Researcher: The target is a Nif11-like leader peptide family natural product: MTTQENARKFLQRLADDDAYRAQVEKDPVGCLAEYGFKLDKAKAPARVKLPSSEEIKANIDQLSERISSTSGIYVFMV

The starting antibody Fv, numbered sequentially along each chain, is: VH: QVQLVESGGGLVKPGGSLRLSCAASGFKLLLDDMTWIRQAPGQGLEWVSYIQAIFGYEYYADSVKGRFTISRDNAKNSLFLQMNSLRVEDTAVYYCARIDEDEDGLVWGQGTTVTVSS VL: DIQMTQSPSSLSASVGDRVTITCRASQSIGNALNWYQQKPGKAPKLLIYAASTLQSGVPSRFSGSGSGTDFTLTISSLQPEDFATYYCQQGLYIPSVTFGQGTRLEIK

Here is the predicted structure of the unmutated complex.
């Protein structure tokens, strides 16, 4: 189980499930934690603006790589 | 070639609003962290706002929290700064910049000038 | 919460001089220190990243050194086009764009 595999699973669900997308927009810290991504809750804004379903599907390999990198999500959790 | 072009600056009275735009080319704005940096006349560089790649977490300097909003439009490959309740001390050249993950340096636009004056 | 302090705030020098500008971080940033040159009316230009790596197209008279909290930008033989303001910037912590206050380099 790689970080990139978890990122891809998260992104695929985000693209395919509008209810989950709404949940992530409301609680990104909790939703990402279920996929093993820890964010600093004290520094997170109240809401996020996520890529569209089309943008996720068209870019899923690059997005998965970017999310799994040390300069991605984990950098902001310091 | 990576390029950033700011626009939307101008003269505005205190309490007014402006929306700055930053058109990006040569990279997908969705995949990079983006920032606004300003420079008041004769002063140093001051960070204003930051939007995280992909998930779009927004960060603001204390001096602009609640007044400024950073956003992006991935379809237009453009970054925006909505500036409300403007003050004379917001007078500056505003730069958008891209944070290059590989080189850690900033890639800057040319800047757009905002003047807040009675 | 990282503060970046540059020294000196300004200096005067002549063409051909060796010039040294220092930058101090309030806590360790490893080698995540960038240097920029800015001329009036222009955006800053990246000179050095990762403390000591020259950006492509930057003349070899520019060099950077240091790690942790203390960093130095050196111009080995000052040229007329080098009169500008110089900024250091830390890139380790969010927000990653914390700048020093700048050093104005003027012609003597």
């Amino acid at each position: 189980m790689t970080t990139q595999e978890n990122a891809r699973k998260f992104l695929q669900r985000l693209a395919d499930d509008d209810a989950y997308r709404a949940q992530v927009e409301k609680d990104p810290v909790g939703c990402l934690a279920e996929y093993g991504f820890k964010l600093d809750k004290a520094k997170a804004p109240a809401r996020v603006k996520l890529p569209s379903s089309e943008e996720i599907k068209a870019n899923i390999d690059q997005l998965s790589e970017r999310i799994s990198s040390t300069s991605g999500i984990y950098v902001f959790m310091v | 070639q990576v390029q950033l072009v700011e626009s939307g600056g101008g003269l505005v009275k205190p309490g007014g609003s402006l929306r700055l735009s930053c058109a990006a080319s040569g990279f997908k704005l969705l995949l990079d962290d983006m920032t606004w940096i300003r420079q008041a006349p004769g002063q140093g560089l001051e960070w204003v706002s930051y939007i995280q790649a992909i998930f779009g977490y927004e960060y603001y300097a204390d001096s602009v929290k609640g007044r400024f909003t950073i956003s992006r439009d991935n379809a237009k490959n453009s970054l925006f700064l909505q500036m409300n309740s403007l003050r004379v001390e917001d007078t500056a050249v505003y730069y958008c910049a891209r944070i290059d993950e590989d080189e850690d340096g900033l890639v800057w636009g040319q800047g757009t000038t905002v003047t807040v004056s009675s | 919460d990282i503060q970046m302090t540059q020294s000196p705030s300004s200096l005067s020098a002549s063409v051909g001089d060796r010039v040294t500008i220092t930058c101090r971080a309030s806590q360790s940033i490893g080698n995540a220190l960038n240097w920029y040159q800015q001329k009036p009316g222009k955006a800053p230009k990246l000179l050095i990243y990762a403390a000591s790596t020259l950006q492509s197209g930057v003349p070899s008279r520019f060099s950077g050194s240091g790690s942790g909290t203390d960093f130095t930008l050196t111009i080995s033989s000052l040229q007329p086009e080098d009169f500008a303001t110089y900024y250091c910037q830390q890139g380790l912590y969010i927000p990653s764009v914390t700048f020093g206050q700048g050093t104005r380099l003027e012609i003597k």

Modeller: Every structure and binding outcome here comes from computation, not measurement.

Researcher: I'm worried that heavy-chain lysine 28 to valine and leucine 30 to glutamate might wreck binding. Should I be?

Modeller: Yes, binding is predicted to worsen. Neither this CDR-H1 variant nor the start settles into a reliable pose, so contacts can't explain it. The start remains the working design.

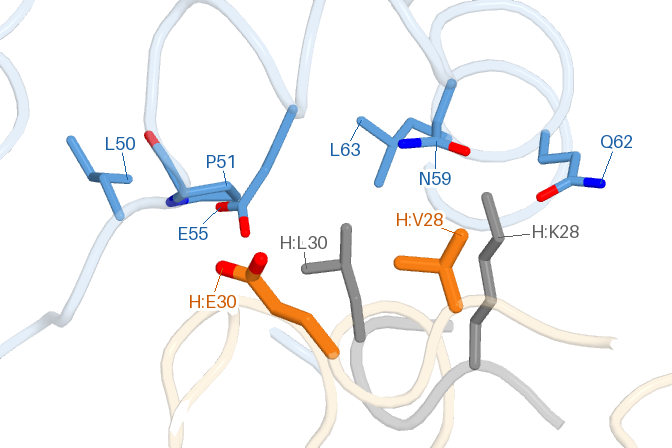
Heavy-chain lysine 28 to valine and leucine 30 to glutamate near target Pro51, Glu55 and Asn59, with old side chains gray, new ones orange and target residues blue. These views use one predicted model apiece and draw its polar contacts as dashes; the text counts only contacts that most of the models share.

Researcher: With heavy-chain leucine 31 to glutamine and tyrosine 57 to methionine, is binding tighter?

Modeller: No, it is predicted to be looser. These CDR-H1 and CDR-H2 mutations also leave the placement uncertain, with no contacts to interpret. Both are dropped.

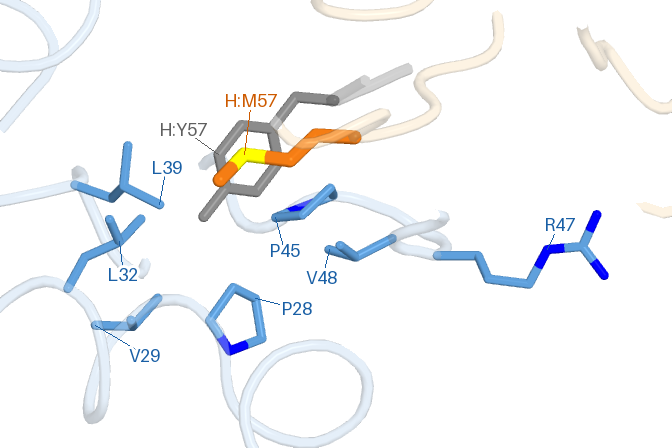
Heavy-chain tyrosine 57 to methionine near target Pro28, Leu39 and Pro45.

Researcher: What is the impact of heavy-chain alanine 53 to aspartate and tyrosine 57 to valine?

Modeller: Predicted binding is about the same. A pose does emerge, with Asp53 forming a salt bridge to target Arg66 and Valine at 57 resting against target Pro45 and Phe76. Still, the working design stays.

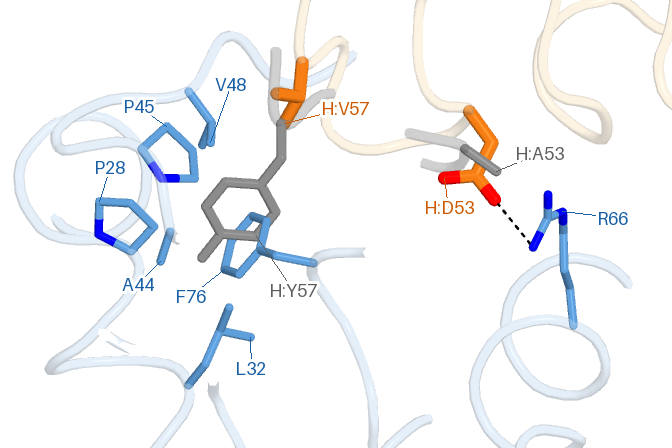
Heavy-chain alanine 53 to aspartate and tyrosine 57 to valine near target Pro45, Arg66 and Phe76.

Researcher: True or false: heavy-chain isoleucine 54 to leucine and glutamate 101 to tyrosine make a weaker binder.

Modeller: False, it is predicted to be stronger. Where the start had no dependable pose, Leu54 in CDR-H2 now nestles against target Leu11, Pro51 and Ile67, and Tyr101 in CDR-H3 lies against target Arg66 and Ser69. Leucine's shape may suit that greasy patch, and a ring can cover arginine's long side chain, but the credit can't be divided. This becomes the working design.

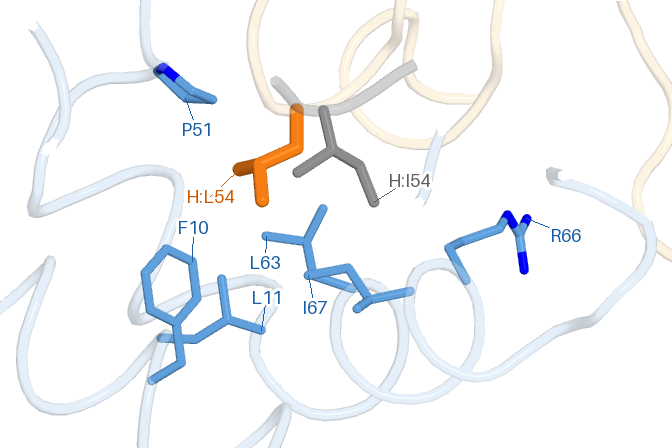
Heavy-chain isoleucine 54 to leucine near target Leu11, Pro51 and Ile67.

Researcher: Which way do heavy-chain glycine 56 to serine and light-chain tyrosine 93 to aspartate shift affinity?

Modeller: Upward, the prediction says. Gly56 only grazed target Lys49, whereas Ser56 sits against it and hydrogen-bonds to its backbone, plausibly steadying CDR-H2. In CDR-L3, Tyr93 had no lasting contact, and Asp93 just brushes target Lys43. Heavy-chain Ile99 also reaches target Ile73, while heavy-chain Tyr57 leaves target Leu39. Both mutations are kept.

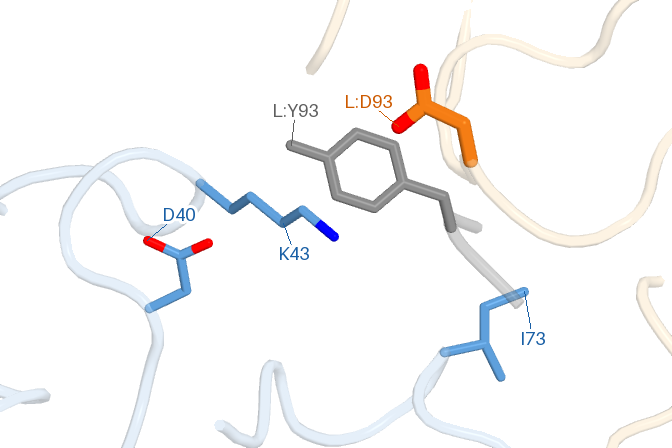
Light-chain tyrosine 93 to aspartate near target Asp40, Lys43 and Ile73.

Researcher: Should I worry about heavy-chain leucine 31 to tryptophan, tyrosine 50 to phenylalanine and tyrosine 57 to tryptophan?

Modeller: No, together they are predicted to enhance binding greatly. Leu31 touched target Gln62 and Leu63, with a backbone hydrogen bond to Arg66. Trp31 lies across target Asn59, Gln62 and Arg66 and hydrogen-bonds to Asn59. Trp57 keeps the tyrosine's contacts with target Ala44, Pro45 and Phe76, trades Val48 for Pro28 and Leu39, and hydrogen-bonds to the Pro45 backbone. Phe50 loses a faint touch on target Ile73.

Tryptophan's broad ring and hydrogen-bond donor probably suit both sites, outweighing lost contacts with target Ile67 and Tyr74, though no mutation is tested alone. All three join the working design.

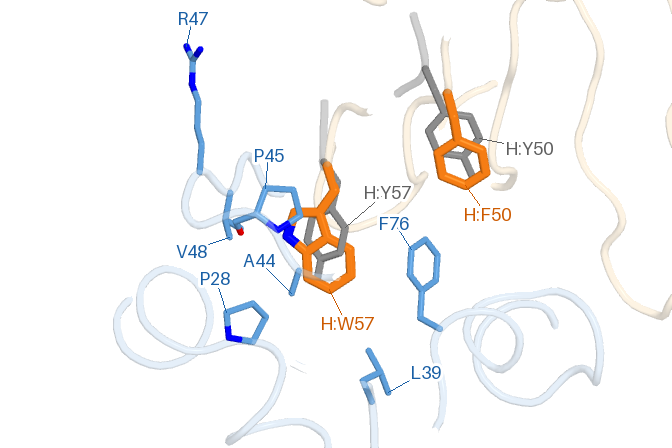
Heavy-chain tyrosine 57 to tryptophan and tyrosine 50 to phenylalanine near target Pro28, Leu39, Pro45 and Phe76.

Researcher: Do heavy-chain aspartate 32 to proline and tyrosine 101 to tryptophan, with light-chain leucine 92 to phenylalanine, give tighter binding?

Modeller: No, far looser in the model. Proline can't make Asp32's salt bridge to target Arg66. Trp101 stays on Arg66 and reaches target Ser69, but gives up Glu65 and a backbone hydrogen bond to Ser71. Light-chain Phe92 loses a slight contact with target Val75, and heavy-chain Trp31 lets go of target Asn59. The lost polar bonds may explain the fall. Nothing is kept.

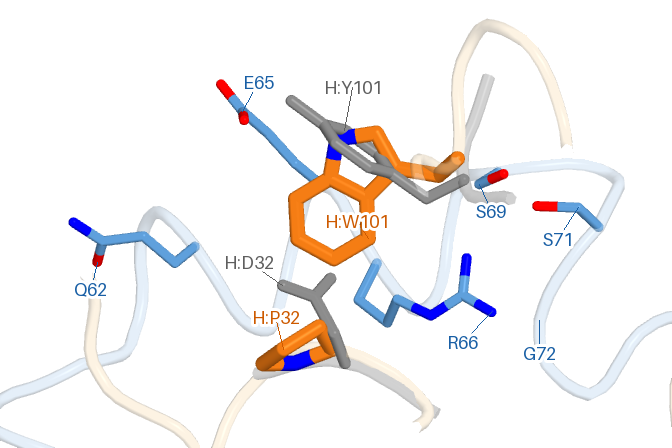
Heavy-chain tyrosine 101 to tryptophan and aspartate 32 to proline near target Glu65, Arg66 and Ser71.

Researcher: What is the effect of heavy-chain lysine 28 to glutamine, phenylalanine 55 to tyrosine and aspartate 100 to glutamine?

Modeller: Predicted binding drops sharply, and the pose becomes unreliable. Lys28 and Asp100 only skimmed the target, but Phe55 sat among target Pro28, Leu32, Val48 and Leu50. A hydroxyl may be unwelcome in that hydrophobic pocket, though that is an inference. The working design stands.

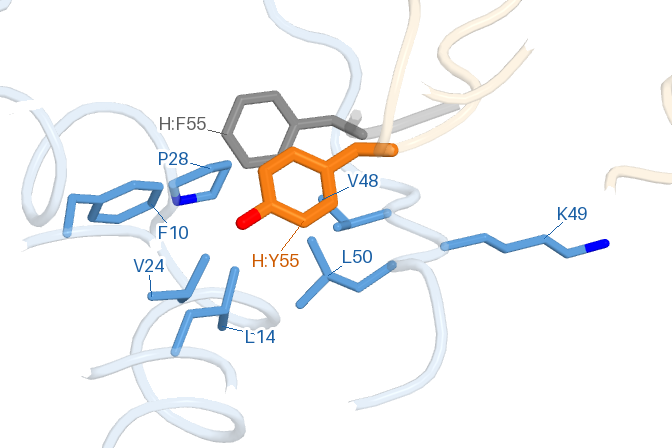
Heavy-chain phenylalanine 55 to tyrosine, laid onto the earlier design's pose, near target Pro28, Val48 and Leu50.

Researcher: True or false: heavy-chain tryptophan 31 to lysine and tyrosine 59 to leucine weaken binding.

Modeller: True, it is predicted to be much weaker, with no trustworthy pose. Trp31's ring is replaced by a positive charge that may repel target Arg66. Tyr59, in CDR-H2, covered target Lys43, Pro45 and Phe76 and hydrogen-bonded to the Lys43 backbone, a bond leucine's side chain can't make. Neither is kept.

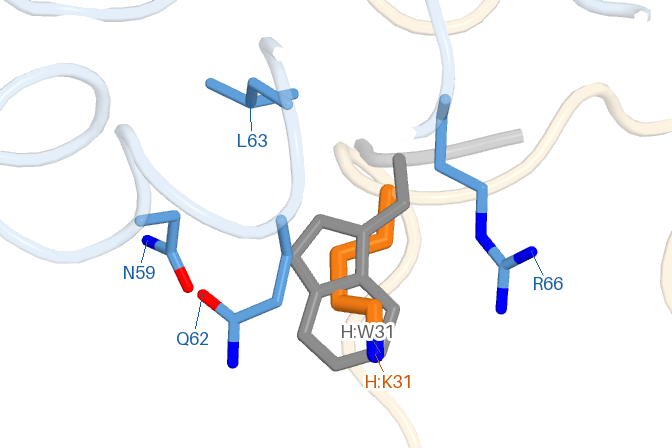
Heavy-chain tryptophan 31 to lysine near target Asn59, Gln62 and Arg66.

Researcher: Where does affinity go with heavy-chain aspartate 32 to glutamine and tyrosine 59 to phenylalanine?

Modeller: Steeply downward, as modelled. Neutral Gln32 hardly reaches target Arg66, so the salt bridge goes. Phe59 retains target Pro45 and Phe76 but loses Lys43 and the hydrogen bond. This suggests that the charge, the hydroxyl or both matter. The working design is unchanged.

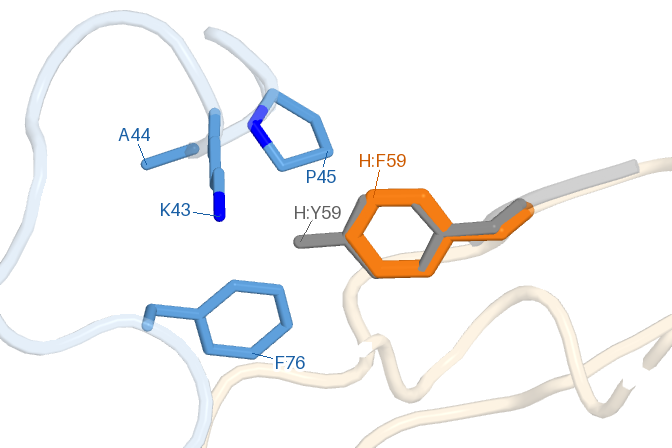
Heavy-chain tyrosine 59 to phenylalanine near target Lys43, Pro45 and Phe76.

Researcher: Might heavy-chain tyrosine 101 to valine and light-chain isoleucine 94 to leucine wreck binding?

Modeller: No, they seem to leave predicted binding alone. Val101 swaps target Glu65 for Gly72 but keeps Arg66 and the backbone hydrogen bond to Ser71. Light-chain Leu94 still touches target Val75 and adds a backbone hydrogen bond to Lys43. A ring at 101 looks dispensable, unless the leucine compensates. With no clear gain, neither is adopted.

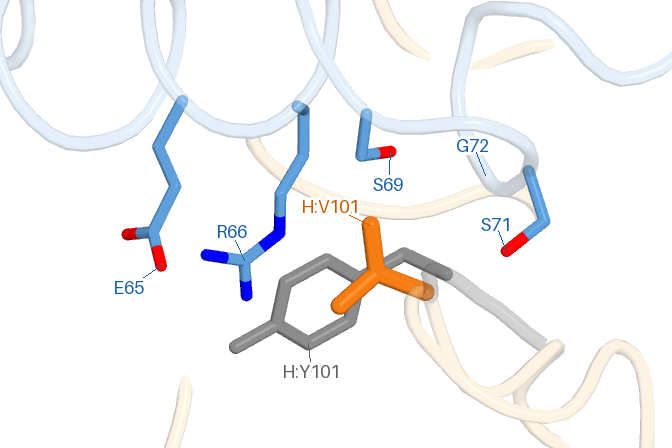
Heavy-chain tyrosine 101 to valine near target Arg66, Ser71 and Gly72.

Researcher: Is binding tighter with heavy-chain phenylalanine 55 to methionine and aspartate 102 to leucine?

Modeller: No, it is expected to be far weaker. Met55 keeps the pocket contacts and even adds target Phe10 and Val24, so its contacts don't explain the drop. Leu102 loses the aspartate's backbone hydrogen bond to target Ser71, and heavy-chain Trp57 slips off target Phe76. A flexible side chain may anchor less well than a ring, or CDR-H3 may be disturbed. Both are discarded.

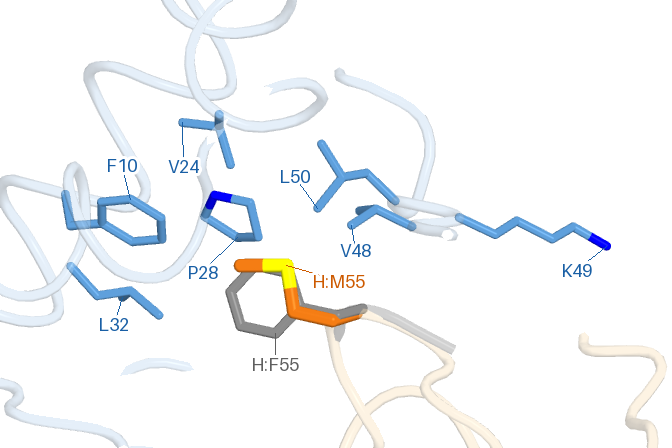
Heavy-chain phenylalanine 55 to methionine near target Phe10, Val24, Leu32 and Leu50.

Researcher: How do heavy-chain serine 56 to isoleucine and light-chain isoleucine 94 to valine affect binding?

Modeller: Predicted strength falls a long way, and no clear pose remains. Isoleucine is bulky and lacks serine's hydroxyl for bonding to the target Lys49 backbone. Light-chain Val94 also shortens a side chain that met target Val75. Either could contribute, and the working design stays.

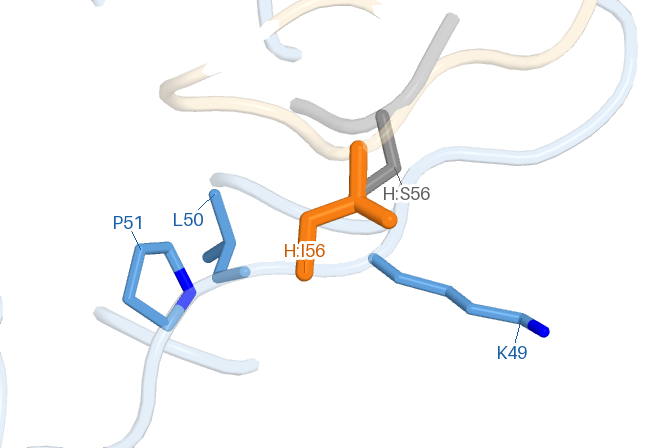
Heavy-chain serine 56 to isoleucine near target Lys49, Leu50 and Pro51.

Researcher: True or false: heavy-chain lysine 28 to leucine, aspartate 33 to tyrosine and tyrosine 101 to aspartate make a weaker binder.

Modeller: True, far weaker by prediction, and the placement is uncertain. Lys28 and Asp33 had only glancing contacts, with target Asn59 and Gly72 respectively. Tyr33 might crowd the interface, and Asp101 puts an acid where tyrosine met the target's acidic Glu65. None carries forward.

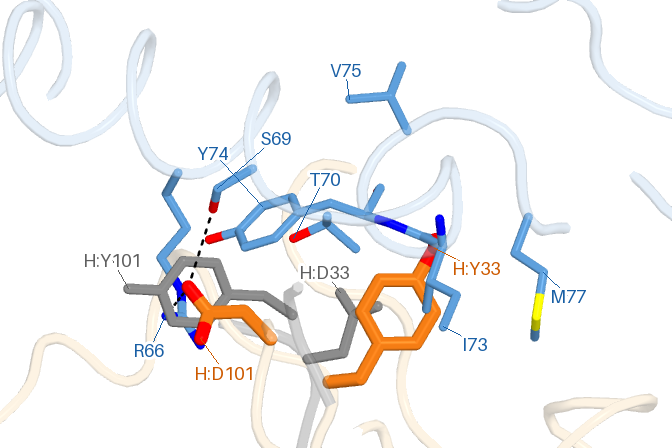
Heavy-chain tyrosine 101 to aspartate and aspartate 33 to tyrosine near target Arg66, Ser69 and Ile73.

Researcher: Which way does affinity move with heavy-chain aspartate 32 to asparagine, serine 56 to asparagine and glutamate 103 to isoleucine?

Modeller: Strongly downward in the prediction. Asn32 resembles aspartate without the charge, and loses target Arg66. Asn56 still touches target Lys49 but misses its backbone hydrogen bond. Ile103 gives up a marginal contact with target Ser71. The lost salt bridge and hydrogen bond are the likeliest causes. These mutations are dropped.

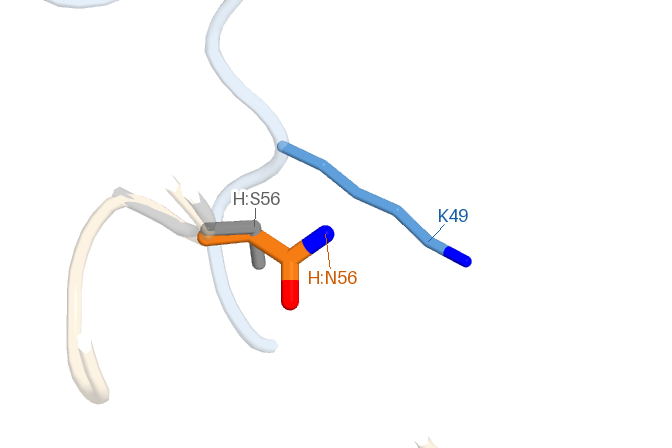
Heavy-chain serine 56 to asparagine beside target Lys49.

Researcher: Which design is best overall?

Modeller: The working design from round six, which has a confidently modelled interface and is predicted to bind far better than the start. It carries heavy-chain Trp31, Phe50, Leu54, Ser56, Trp57 and Tyr101, plus light-chain Asp93: VH: QVQLVESGGGLVKPGGSLRLSCAASGFKLLWDDMTWIRQAPGQGLEWVSFIQALFSWEYYADSVKGRFTISRDNAKNSLFLQMNSLRVEDTAVYYCARIDYDEDGLVWGQGTTVTVSS VL: DIQMTQSPSSLSASVGDRVTITCRASQSIGNALNWYQQKPGKAPKLLIYAASTLQSGVPSRFSGSGSGTDFTLTISSLQPEDFATYYCQQGLDIPSVTFGQGTRLEIK

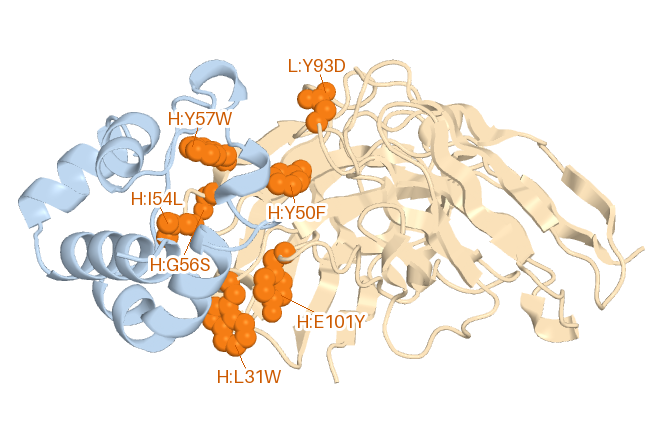
The final complex, with the target pale blue, the binder pale orange and side chains that differ from the start as orange spheres.

Researcher: What does this target want from a binder?

Modeller: The predictions favor a hydrophobic, aromatic-rich CDR-H2. Heavy-chain Leu54 meets target Leu11 and Pro51, Phe55 fills the pocket by target Leu32 and Leu50, and Trp57 and Tyr59 cover target Pro45 and Phe76. Hydrogen bonds to the target's backbone, from small Ser56 as well as Trp57 and Tyr59, appear to hold that loop in place.

Around target Arg66, they favor heavy-chain Trp31, a negative charge at 32 and an uncharged residue at 101, either tyrosine or perhaps valine, with the backbones of 101 and Asp102 bonding to target Ser71. The light chain adds little beyond an aliphatic side chain at 94 against target Val75.

They argue against neutralizing heavy-chain Asp32, putting lysine at 31, replacing Phe55, enlarging Ser56 or removing Tyr59's hydroxyl. Each of those came with other mutations, so each warning is an inference.